User: I want to follow one binder design run, change by change. The target is the T9SS type A sorting domain-containing protein from Porphyromonas gulae, perhaps only one domain of it.
Target sequence: MDVTAVESGTGTSIRYEDGHLVWDEPVFSRVLLYDMQGRCVFRAETVGMNAVDLKSSLPAGIYLYRADDASGSRYSGKVNISQ
The binder is an antibody Fv, a heavy-chain and a light-chain variable domain.
Starting design: VH: QVQLQQSDAELVKPGASVKISCKASGYDFTFYKMHWVKQKPEQGLEWIGYIFALRDTTKYNEKFKGKATLTADKSSSTAYMQLNSLTSEDSAVYFCKMNVLQYWGQGTTLTVSS VL: DIVMTQSQKFMSTSLGNRVSVTCKASQNVRNYLAWFQQKPGQSPKTLIYSATTRQSGVPDRFTGSGSGTDFTLTINNVQSEDLAEYFCQQGSSTPKTFGGGTKLEIK

Folding the sequences together gives this model.
């Protein structure tokens, strides 16, 4: 999946809150979500941002995220999208 | 075109309060933290704190707790900083800024004079 | 608090030269480091963020390097408009802190 993942510290995890993905430090230039079948269901350019609106009616469940920073480092993890 | 337009310079007496505004345009105000920075001549830059309008959350430098209060109005895309109990040590230029982008407000000069 | 130290307060150079501005953090800040340029009477302008990433619109003669605690802003082929003060700032932890600045003079 991700061969250069950086260990998440305080402020680098992506979380789900009320229709948004949110993160503490504005380090990601791009954020993507994949469903459990590996399909990309969300993509946004996020330079300077601390949140992005999903704007979609994605079914509740677990999704995998990938986030890239401007230096090319990749971050990954899971988010649980609720109702 | 991203712009951060701050309110005009203020000349105030010790003990007063002032509220400085920073109106953002050209981007989605709620998805970026708005930071505030103090600059005094020859003393450099100090981070005051941020407001994250989407979550209505703030974070303060401990040095400025009780001195500064950060608020935001999402409908007008405007961030505010109130400074209380002003003294001459509060005389400075104050900037708002979007984090990692090059967009700084033009600065608001505050002069506290008896 | 993380102390950001720019050991040289003033630097002088000539047009066309290379100059390096250094910044040292008292604790590991990973790559959460930015460089700003401030010309007299103006607001600061971001040059570099995430230690090495050039902000849009910044000439490629400005480069950032380093990670962890030791960071360098390198200005190649110095131009007259580079007369300014340069600050580093860490974004790793609160309070966010700035270096004391380095004033660049061009002979």
């Amino acid at each position: 999946m991700d061969v250069t993942a950086v260990e998440s510290g305080t402020g680098t995890s992506i979380r789900y809150e009320d229709g948004h993905l949110v993160w503490d430090e504005p380090v990601f230039s791009r954020v993507l979500l994949y469903d459990m079948q590996g399909r990309c269901v969300f993509r946004a350019e996020t330079v300077g941002m601390n949140a992005v609106d999903l704007k979609s009616s994605l079914p509740a469940g677990i999704y995998l995220y990938r986030a890239d920073d401007a230096s090319g480092s990749r971050y990954s993890g899971k988010v649980n999208i609720s109702q | 075109q991203v712009q951060l337009q701050q309110s005009d310079a203020e000349l105030v007496k010790p003990g007063a309060s002032v509220k400085i505004s920073c109106k953002a345009s050209g981007y989605d105000f709620t998805f970026y933290k708005m930071h505030w920075v103090k600059q005094k001549p020859e003393q450099g830059l100090e981070w005051i704190g941020y407001i994250f309008a989407l979550r209505d959350t703030t974070k303060y430098n401990e040095k400025f707790k009780g001195k500064a209060t950060l608020t935001a109005d999402k409908s007008s895309s405007t961030a505010y900083m109130q400074l209380n109990s002003l003294t001459s040590e509060d005389s400075a230029v104050y900037f708002c800024k979007m984090n990692v982008l090059q967009y700084w407000g033009q600065g608001t000069t505050l002069t506290v004079s008896s | 608090d993380i102390v950001m130290t720019q050991s040289q307060k003033f630097m002088s150079t000539s047009l066309g030269n290379r100059v390096s501005v250094t910044c040292k953090a008292s604790q590991n800040v990973r790559n959460y480091l930015a460089w700003f340029q401030q010309k007299p009477g103006q607001s600061p302008k971001t040059l570099i963020y995430s230690a090495t990433t050039r902000q849009s619109g910044v000439p490629d003669r400005f480069t950032g390097s380093g990670s962890g605690t030791d960071f360098t802003l390198t200005i190649n082929n110095v131009q007259s408009e580079d007369l300014a003060e340069y600050f580093c700032q860490q974004g790793s932890s609160t309070p966010k802190t700035f270096g004391g600045g380095t004033k660049l003079e061009i002979k």
How does this starting design sit on the target?

Reply: First, a caution: the structures are models, and every verdict on binding comes from computed scoring of the interface, not from experiment. Residue numbers simply count along each chain shown.

In the model, the heavy chain covers target strand residues around His20 and Ala51 and the neighbouring loops. Its Phe31 packs against the target's His20, Met49, Ala51 and Asp53, and shares backbone hydrogen bonds with Asn50 and Ala51. Heavy-chain Tyr32 lies on Gly48 and Met49, Lys33 bonds to Asp24 and Asn50, Phe52 covers Asn50 and Ala51, and Leu54 rests on His20. Heavy-chain Arg55 pairs with Glu17 but sits near the like-charged Arg15, while Asn99 meets Pro26. On the light chain, Tyr32 touches Thr12 and Val27, Tyr49 and Thr53 touch Ala70, and Lys96 forms a salt bridge with Glu25.

User: Round 1 makes two light-chain changes, Y32F and T53G. How does the variant stack up against the incumbent, here the starting design?

Reply: Tyr32 touches the target's Thr12 and Val27, and Thr53 touches Ala70. The variant is predicted to be roughly level, so the incumbent stays. Phe32 keeps both contacts and adds Glu25, while Gly53 nearly loses Ala70. The ring's hydroxyl probably matters little here, though the paired changes could be masking each other.

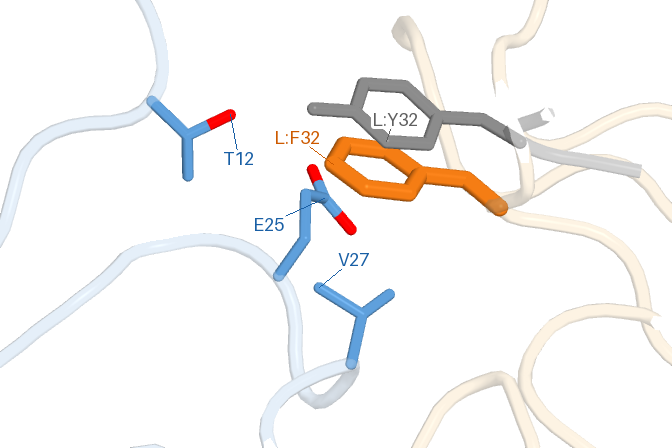
Light-chain Y32F beside the target's Thr12, Glu25 and Val27, with the old side chain in gray, the new one in orange and target residues in blue. These views use one predicted model apiece and draw its polar contacts as dashes; the text follows the consensus of the predictions, so the two can differ.

User: Round 2 combines heavy-chain K33Q and V100L with light-chain Y32R and T94N. Does that compromise binding?

Reply: Heavy-chain Lys33 bonds to Asp24 and Asn50, and light-chain Tyr32 touches Thr12 and Val27; Val100 and Thr94 have no lasting target contact. Binding isn't compromised; it is predicted to strengthen, and all four changes carry forward. Gln33 keeps the contacts of Lys33, Arg32 keeps Val27 but not Thr12, and Asn94 still touches nothing steadily. Leu100 now reaches Pro26, plausibly because its side chain is longer, but the gain can't be assigned to any one change.

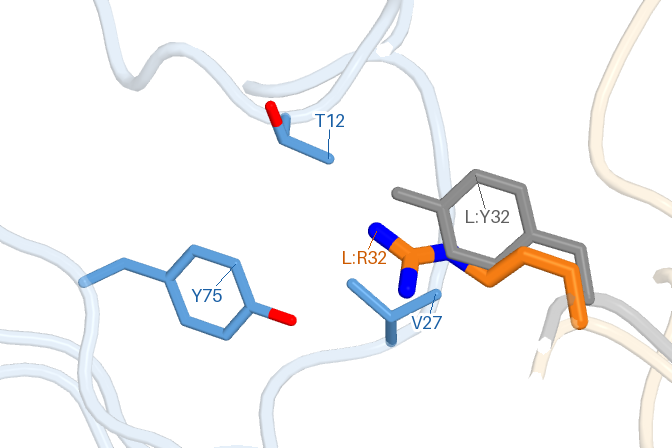
Light-chain Y32R near the target's Thr12, Val27 and Tyr75.

User: Round 3 is a single heavy-chain change, L54H. Does it enhance binding?

Reply: Leu54 packs on the target's His20. No, the change is predicted to reduce binding sharply, and the incumbent is kept. His54 still meets His20 and even adds Val22, but neighbouring Arg55 loses its own contact with Val22. A likely reason is that a polar ring suits this spot less well than a greasy side chain.

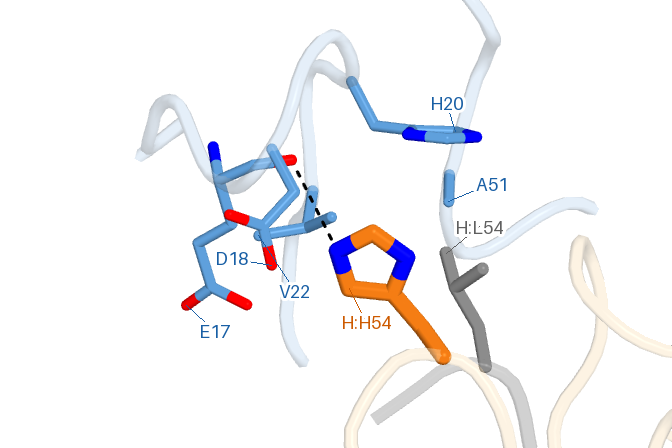
Heavy-chain L54H with the target's Glu17, Asp18, His20, Val22 and Ala51.

User: Round 4 changes four heavy-chain residues: F31H, Y32L, L54Q and L101P. What affinity change is expected?

Reply: Phe31 packs on His20, Met49, Ala51 and Asp53, Tyr32 on Gly48 and Met49, and Leu54 on His20, while Leu101 has no steady contact. A large decrease is predicted, so none of the four is adopted. The model can't place this variant reliably, which leaves no new contacts to read. Losing greasy surface at 31 and 54 may contribute, but the four can't be separated.

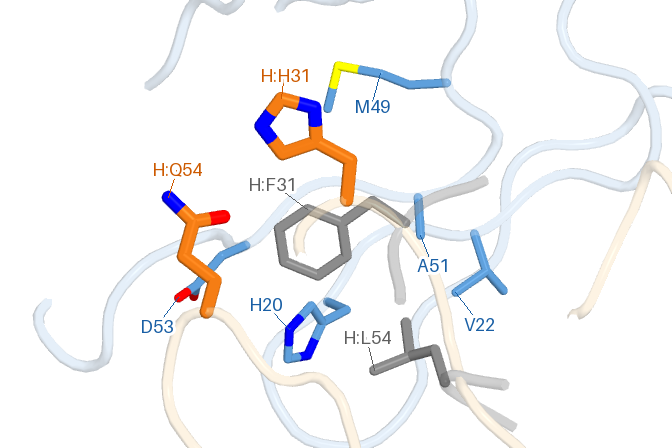
Heavy-chain F31H and L54Q around the target's His20, Val22, Met49, Ala51 and Asp53.

User: Round 5 pairs heavy-chain L100V with light-chain R32Y. How does it compare with the incumbent?

Reply: Leu100 packs on Pro26 and Arg32 on Val27. The pair is predicted to fall behind, and the incumbent holds. Tyr32 keeps Val27, and light-chain Asn31 gains a hydrogen bond to Ser71, but Val100 hardly reaches Pro26. The shorter side chain may explain part of the loss; the share due to Tyr32 is unknown.

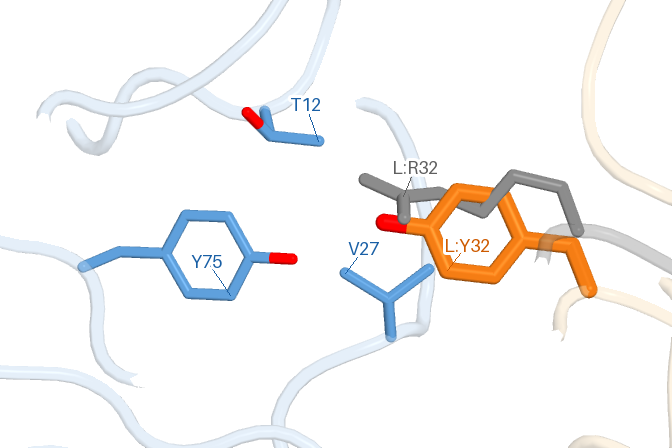
Light-chain R32Y near the target's Thr12, Val27 and Tyr75.

User: Round 6 joins two heavy-chain changes, Y32N and R55H. Is binding compromised?

Reply: Tyr32 covers Gly48 and Met49. Arg55 packs on Glu17 and Val22 and forms salt bridges with Glu17 and Asp24, though Arg15 is close by. Yes, binding is predicted to be badly compromised, and the incumbent remains. No trustworthy placement emerges, so the new contacts are unknown. Asn32 gives up an aromatic ring, which may hurt, but His55 could be equally responsible.

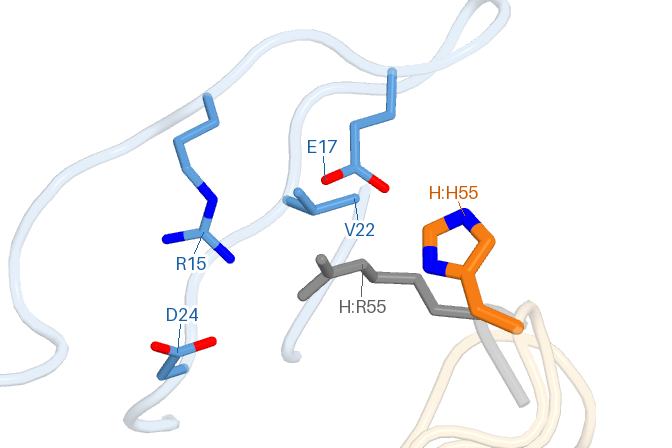
Heavy-chain R55H, laid onto the earlier design's pose, with the target's Arg15, Glu17, Val22 and Asp24.

User: Round 7 puts isoleucine at two heavy-chain positions, L54I and N99I. Does this enhance binding?

Reply: Leu54 packs on His20 and Asn99 on Pro26. No, a large reduction is predicted, and neither change is kept. Again the modelled pose is too uncertain to give contacts. Ile54 is as greasy as leucine but branches differently, so shape may matter there; equally, the trouble may lie at 99.

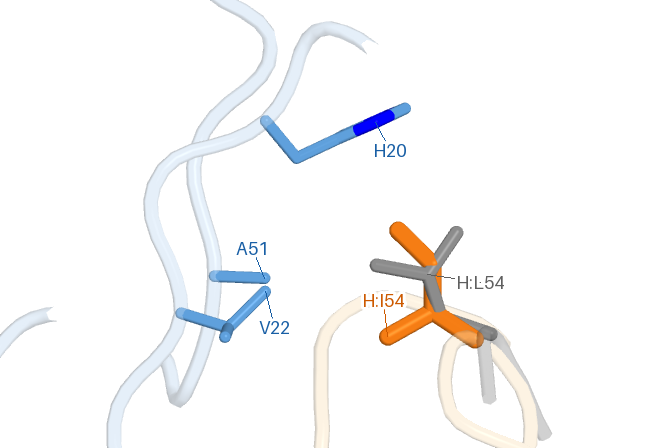
Heavy-chain L54I beside the target's His20, Val22 and Ala51.

User: Round 8 is light-chain R32K alone. What affinity change is expected?

Reply: Arg32 packs on Val27. A decrease is predicted, so arginine stays. Lys32 keeps the positive charge and forms a salt bridge with Asp69, but leaves Val27, and heavy-chain Phe31 loses its backbone hydrogen bond with Ala51. The new salt bridge apparently doesn't repay those losses.

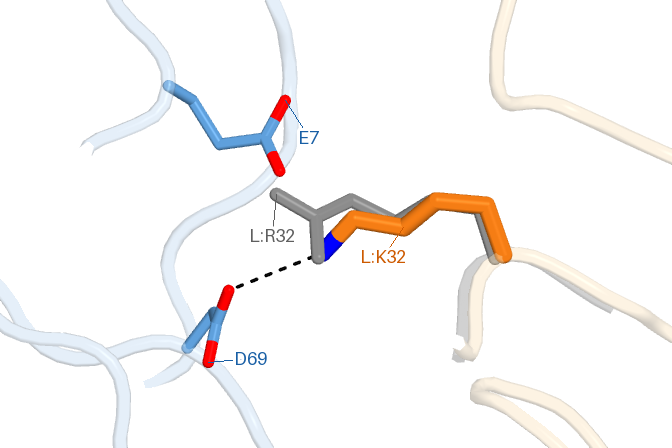
Light-chain R32K near the target's Glu7 and Asp69, with the old binder laid onto the new pose.

User: Round 9 brings heavy-chain F31Y and L54S together. Where does that variant stand against the incumbent?

Reply: Phe31 packs on His20, Met49, Ala51 and Asp53, and Leu54 on His20. The variant is predicted to be far behind, so both residues stay as they were. Tyr31 keeps its packing and gains a hydrogen bond to His20, but loses the backbone bond with Ala51. Ser54 makes no lasting contact, probably because it is small, and Arg55 again loses Val22. The pairing prevents a clean verdict on Tyr31.

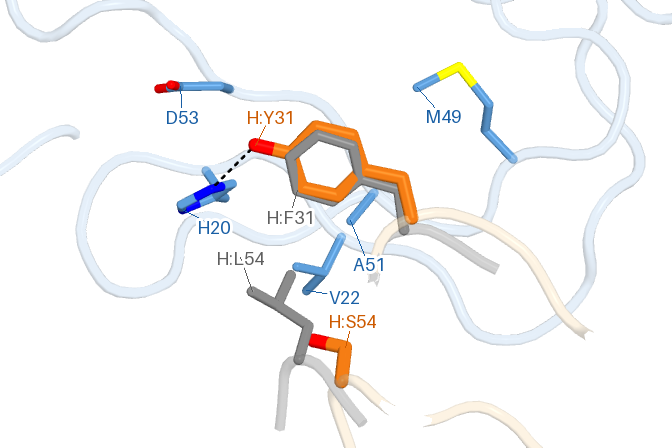
Heavy-chain F31Y and L54S with the target's His20, Val22, Met49, Ala51 and Asp53.

User: Round 10 tries heavy-chain F31L alone. Does it compromise binding?

Reply: Phe31 has the same broad contacts as before, plus backbone hydrogen bonds with Asn50 and Ala51. It doesn't; binding is predicted to strengthen, and Leu31 joins the incumbent. Leu31 keeps Met49, Ala51 and both backbone bonds, gains Val52, and gives up His20 and Asp53. The compact, greasy side chain may simply fit the remaining surface better.

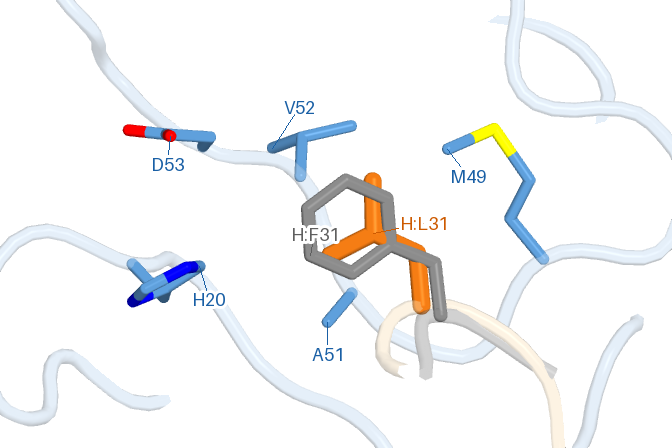
Heavy-chain F31L among the target's His20, Met49, Ala51, Val52 and Asp53.

User: Round 11 combines heavy-chain L31I, F52Y and N99V with light-chain R32P. Does it enhance binding?

Reply: Leu31 packs on Met49, Ala51 and Val52, Phe52 on Asn50 and Ala51, and light-chain Arg32 on Val27; Asn99 now packs on Gly48 and bonds to its backbone. No, binding is predicted to be essentially unaltered, and the incumbent stays. The whole pose shifts: Ile31 moves to His20 and Val22, Tyr52 to Asp24 and Pro32 to Gly48, while Val99 makes only marginal contact. Leu54 loses His20. With so much moving at once, the contacts don't show what balances what.

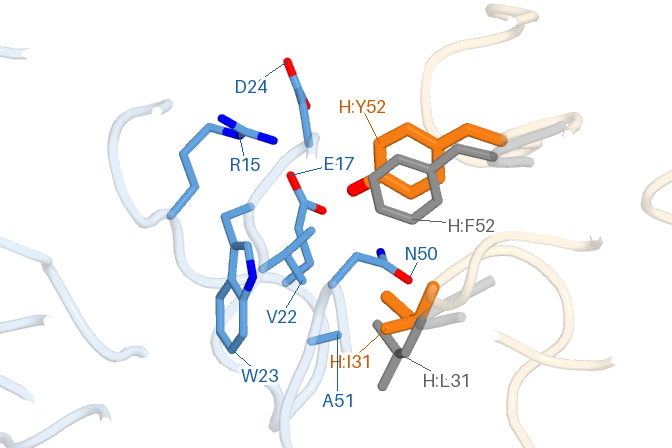
Heavy-chain L31I and F52Y near the target's Arg15, Glu17, Val22, Trp23, Asp24, Asn50 and Ala51, with the old binder laid onto the new pose.

User: Round 12 pairs heavy-chain R55L with light-chain S92Y. What is the expected affinity change?

Reply: Arg55 packs on Glu17 and Val22 and has a salt bridge with Glu17, but sits close to Arg15; Ser92 has no steady contact. An increase is predicted, and both changes carry forward. Leu55 still packs on Glu17, and Tyr92 only grazes Thr10. Removing a positive charge near Arg15 may outweigh the lost salt bridge, though Tyr92's share is untested.

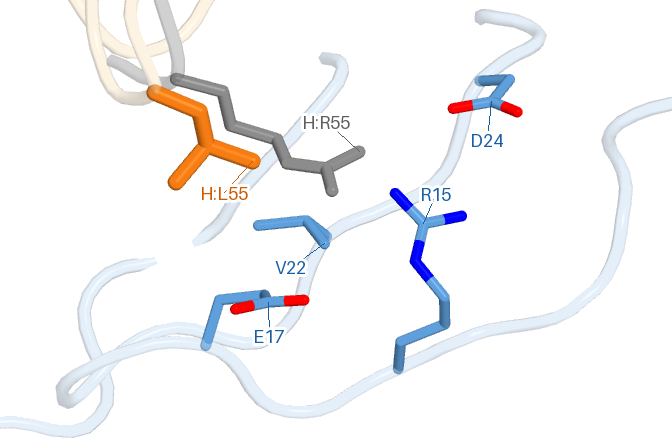
Heavy-chain R55L with the target's Arg15, Glu17, Val22 and Asp24.

User: Round 13 is heavy-chain L54E. How does it stack up against the incumbent?

Reply: Leu54 packs on His20. The variant is predicted to be far behind, so leucine remains. Glu54 still packs on His20 and adds a hydrogen bond to it, yet that isn't enough. The likely cost is putting a charged group where a greasy one sat.

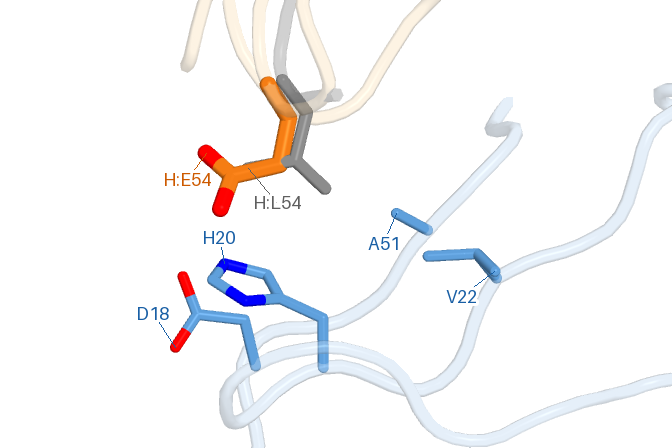
Heavy-chain L54E beside the target's Asp18, His20, Val22 and Ala51.

User: Round 14 is light-chain R32I. Does that compromise binding?

Reply: Arg32 packs on Val27. Yes, binding is predicted to weaken, and arginine is retained. Ile32 packs on the same Val27, so the listed contacts don't explain the drop.

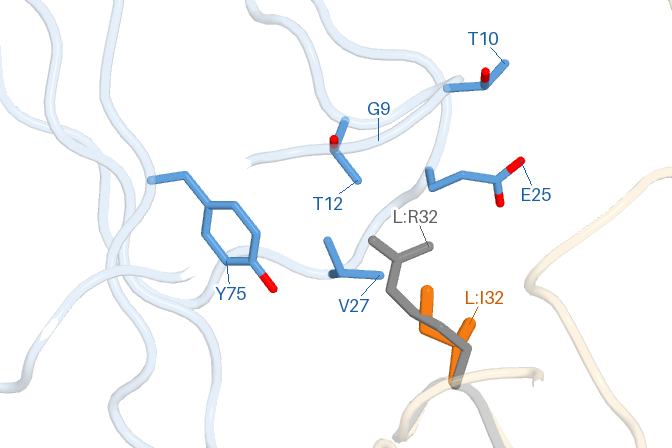
Light-chain R32I near the target's Gly9, Thr10, Thr12, Glu25, Val27 and Tyr75.

User: Round 15 introduces two arginines, heavy-chain Y50R and light-chain G91R. Does the variant enhance binding?

Reply: Tyr50 has no steady target contact, and Gly91 only brushes Glu25. No, predicted binding is about the same, and the incumbent stands. Arg50 forms a salt bridge with Asp24, as opposite charges allow, while Arg91 adds little at Glu25. The new salt bridge brings no visible net gain, though Arg91 could be offsetting it.

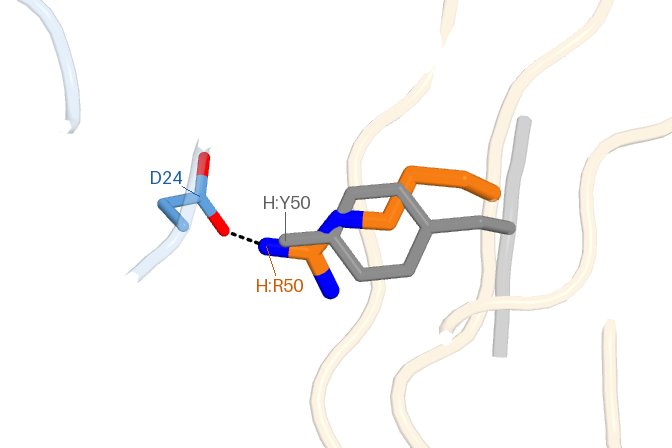
Heavy-chain Y50R with the target's Asp24.

User: Round 16 is heavy-chain L31W. What affinity change is expected?

Reply: Leu31 packs on Met49 and Ala51 and holds backbone hydrogen bonds with Asn50 and Ala51. A decrease is predicted, so leucine stays. Trp31 keeps the backbone bonds and Met49, but trades Ala51 packing for Asp53. Its bulk probably suits this spot less well.

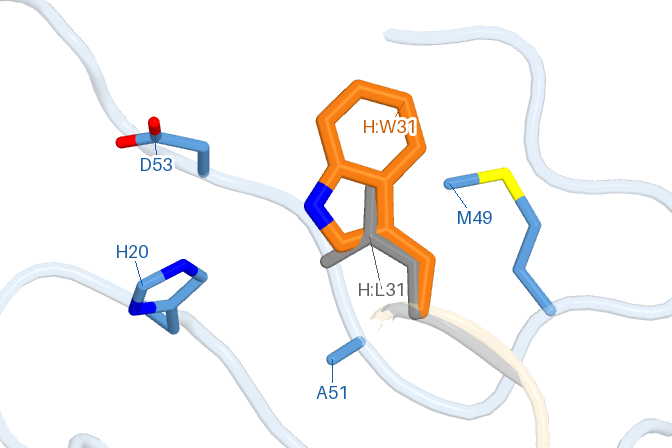
Heavy-chain L31W near the target's His20, Met49, Ala51 and Asp53.

User: Which design is the overall best, and how does it differ from the start?

Reply: It is the incumbent set in round 12, with heavy-chain F31L, K33Q, R55L and V100L and light-chain Y32R, S92Y and T94N. It is predicted to bind far better than the starting design, with a confidently modelled interface.
Final design: VH: QVQLQQSDAELVKPGASVKISCKASGYDFTLYQMHWVKQKPEQGLEWIGYIFALLDTTKYNEKFKGKATLTADKSSSTAYMQLNSLTSEDSAVYFCKMNLLQYWGQGTTLTVSS VL: DIVMTQSQKFMSTSLGNRVSVTCKASQNVRNRLAWFQQKPGQSPKTLIYSATTRQSGVPDRFTGSGSGTDFTLTINNVQSEDLAEYFCQQGYSNPKTFGGGTKLEIK

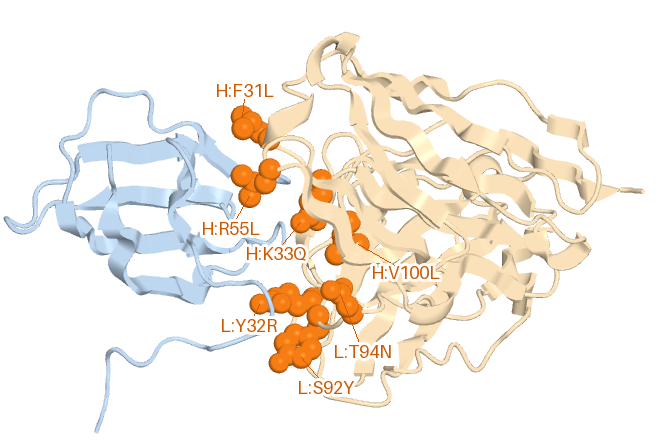
The whole final complex, with the target in pale blue, the binder in pale orange and the side chains that differ from the start as orange spheres.

User: So what does this target want from a binder?

Reply: The predictions favor a greasy heavy-chain core over His20, Met49 and Ala51. At heavy-chain 54, keep leucine: histidine and glutamate each cost heavily alone, and glutamine, serine and isoleucine did so in company. At 31, leucine beats phenylalanine and tryptophan in single changes; isoleucine was tolerated only within a shifted pose.

Tyr32 on the heavy chain is best left alone, since both variants replacing it fell far behind, though never by that change alone. Gln33 can supply the polar link to Asp24 and Asn50. Leucine is favored at 55, near Arg15, and at 100, against Pro26, but both lessons come from combined changes.

On the light chain, arginine at 32 is favored over lysine and isoleucine, for reasons the contacts leave unclear. Lys96 was never varied, and its salt bridge with Glu25 is worth preserving. Above all, avoid polar or charged replacements at heavy-chain 54, and don't count on an added hydrogen bond or salt bridge to pay for lost packing.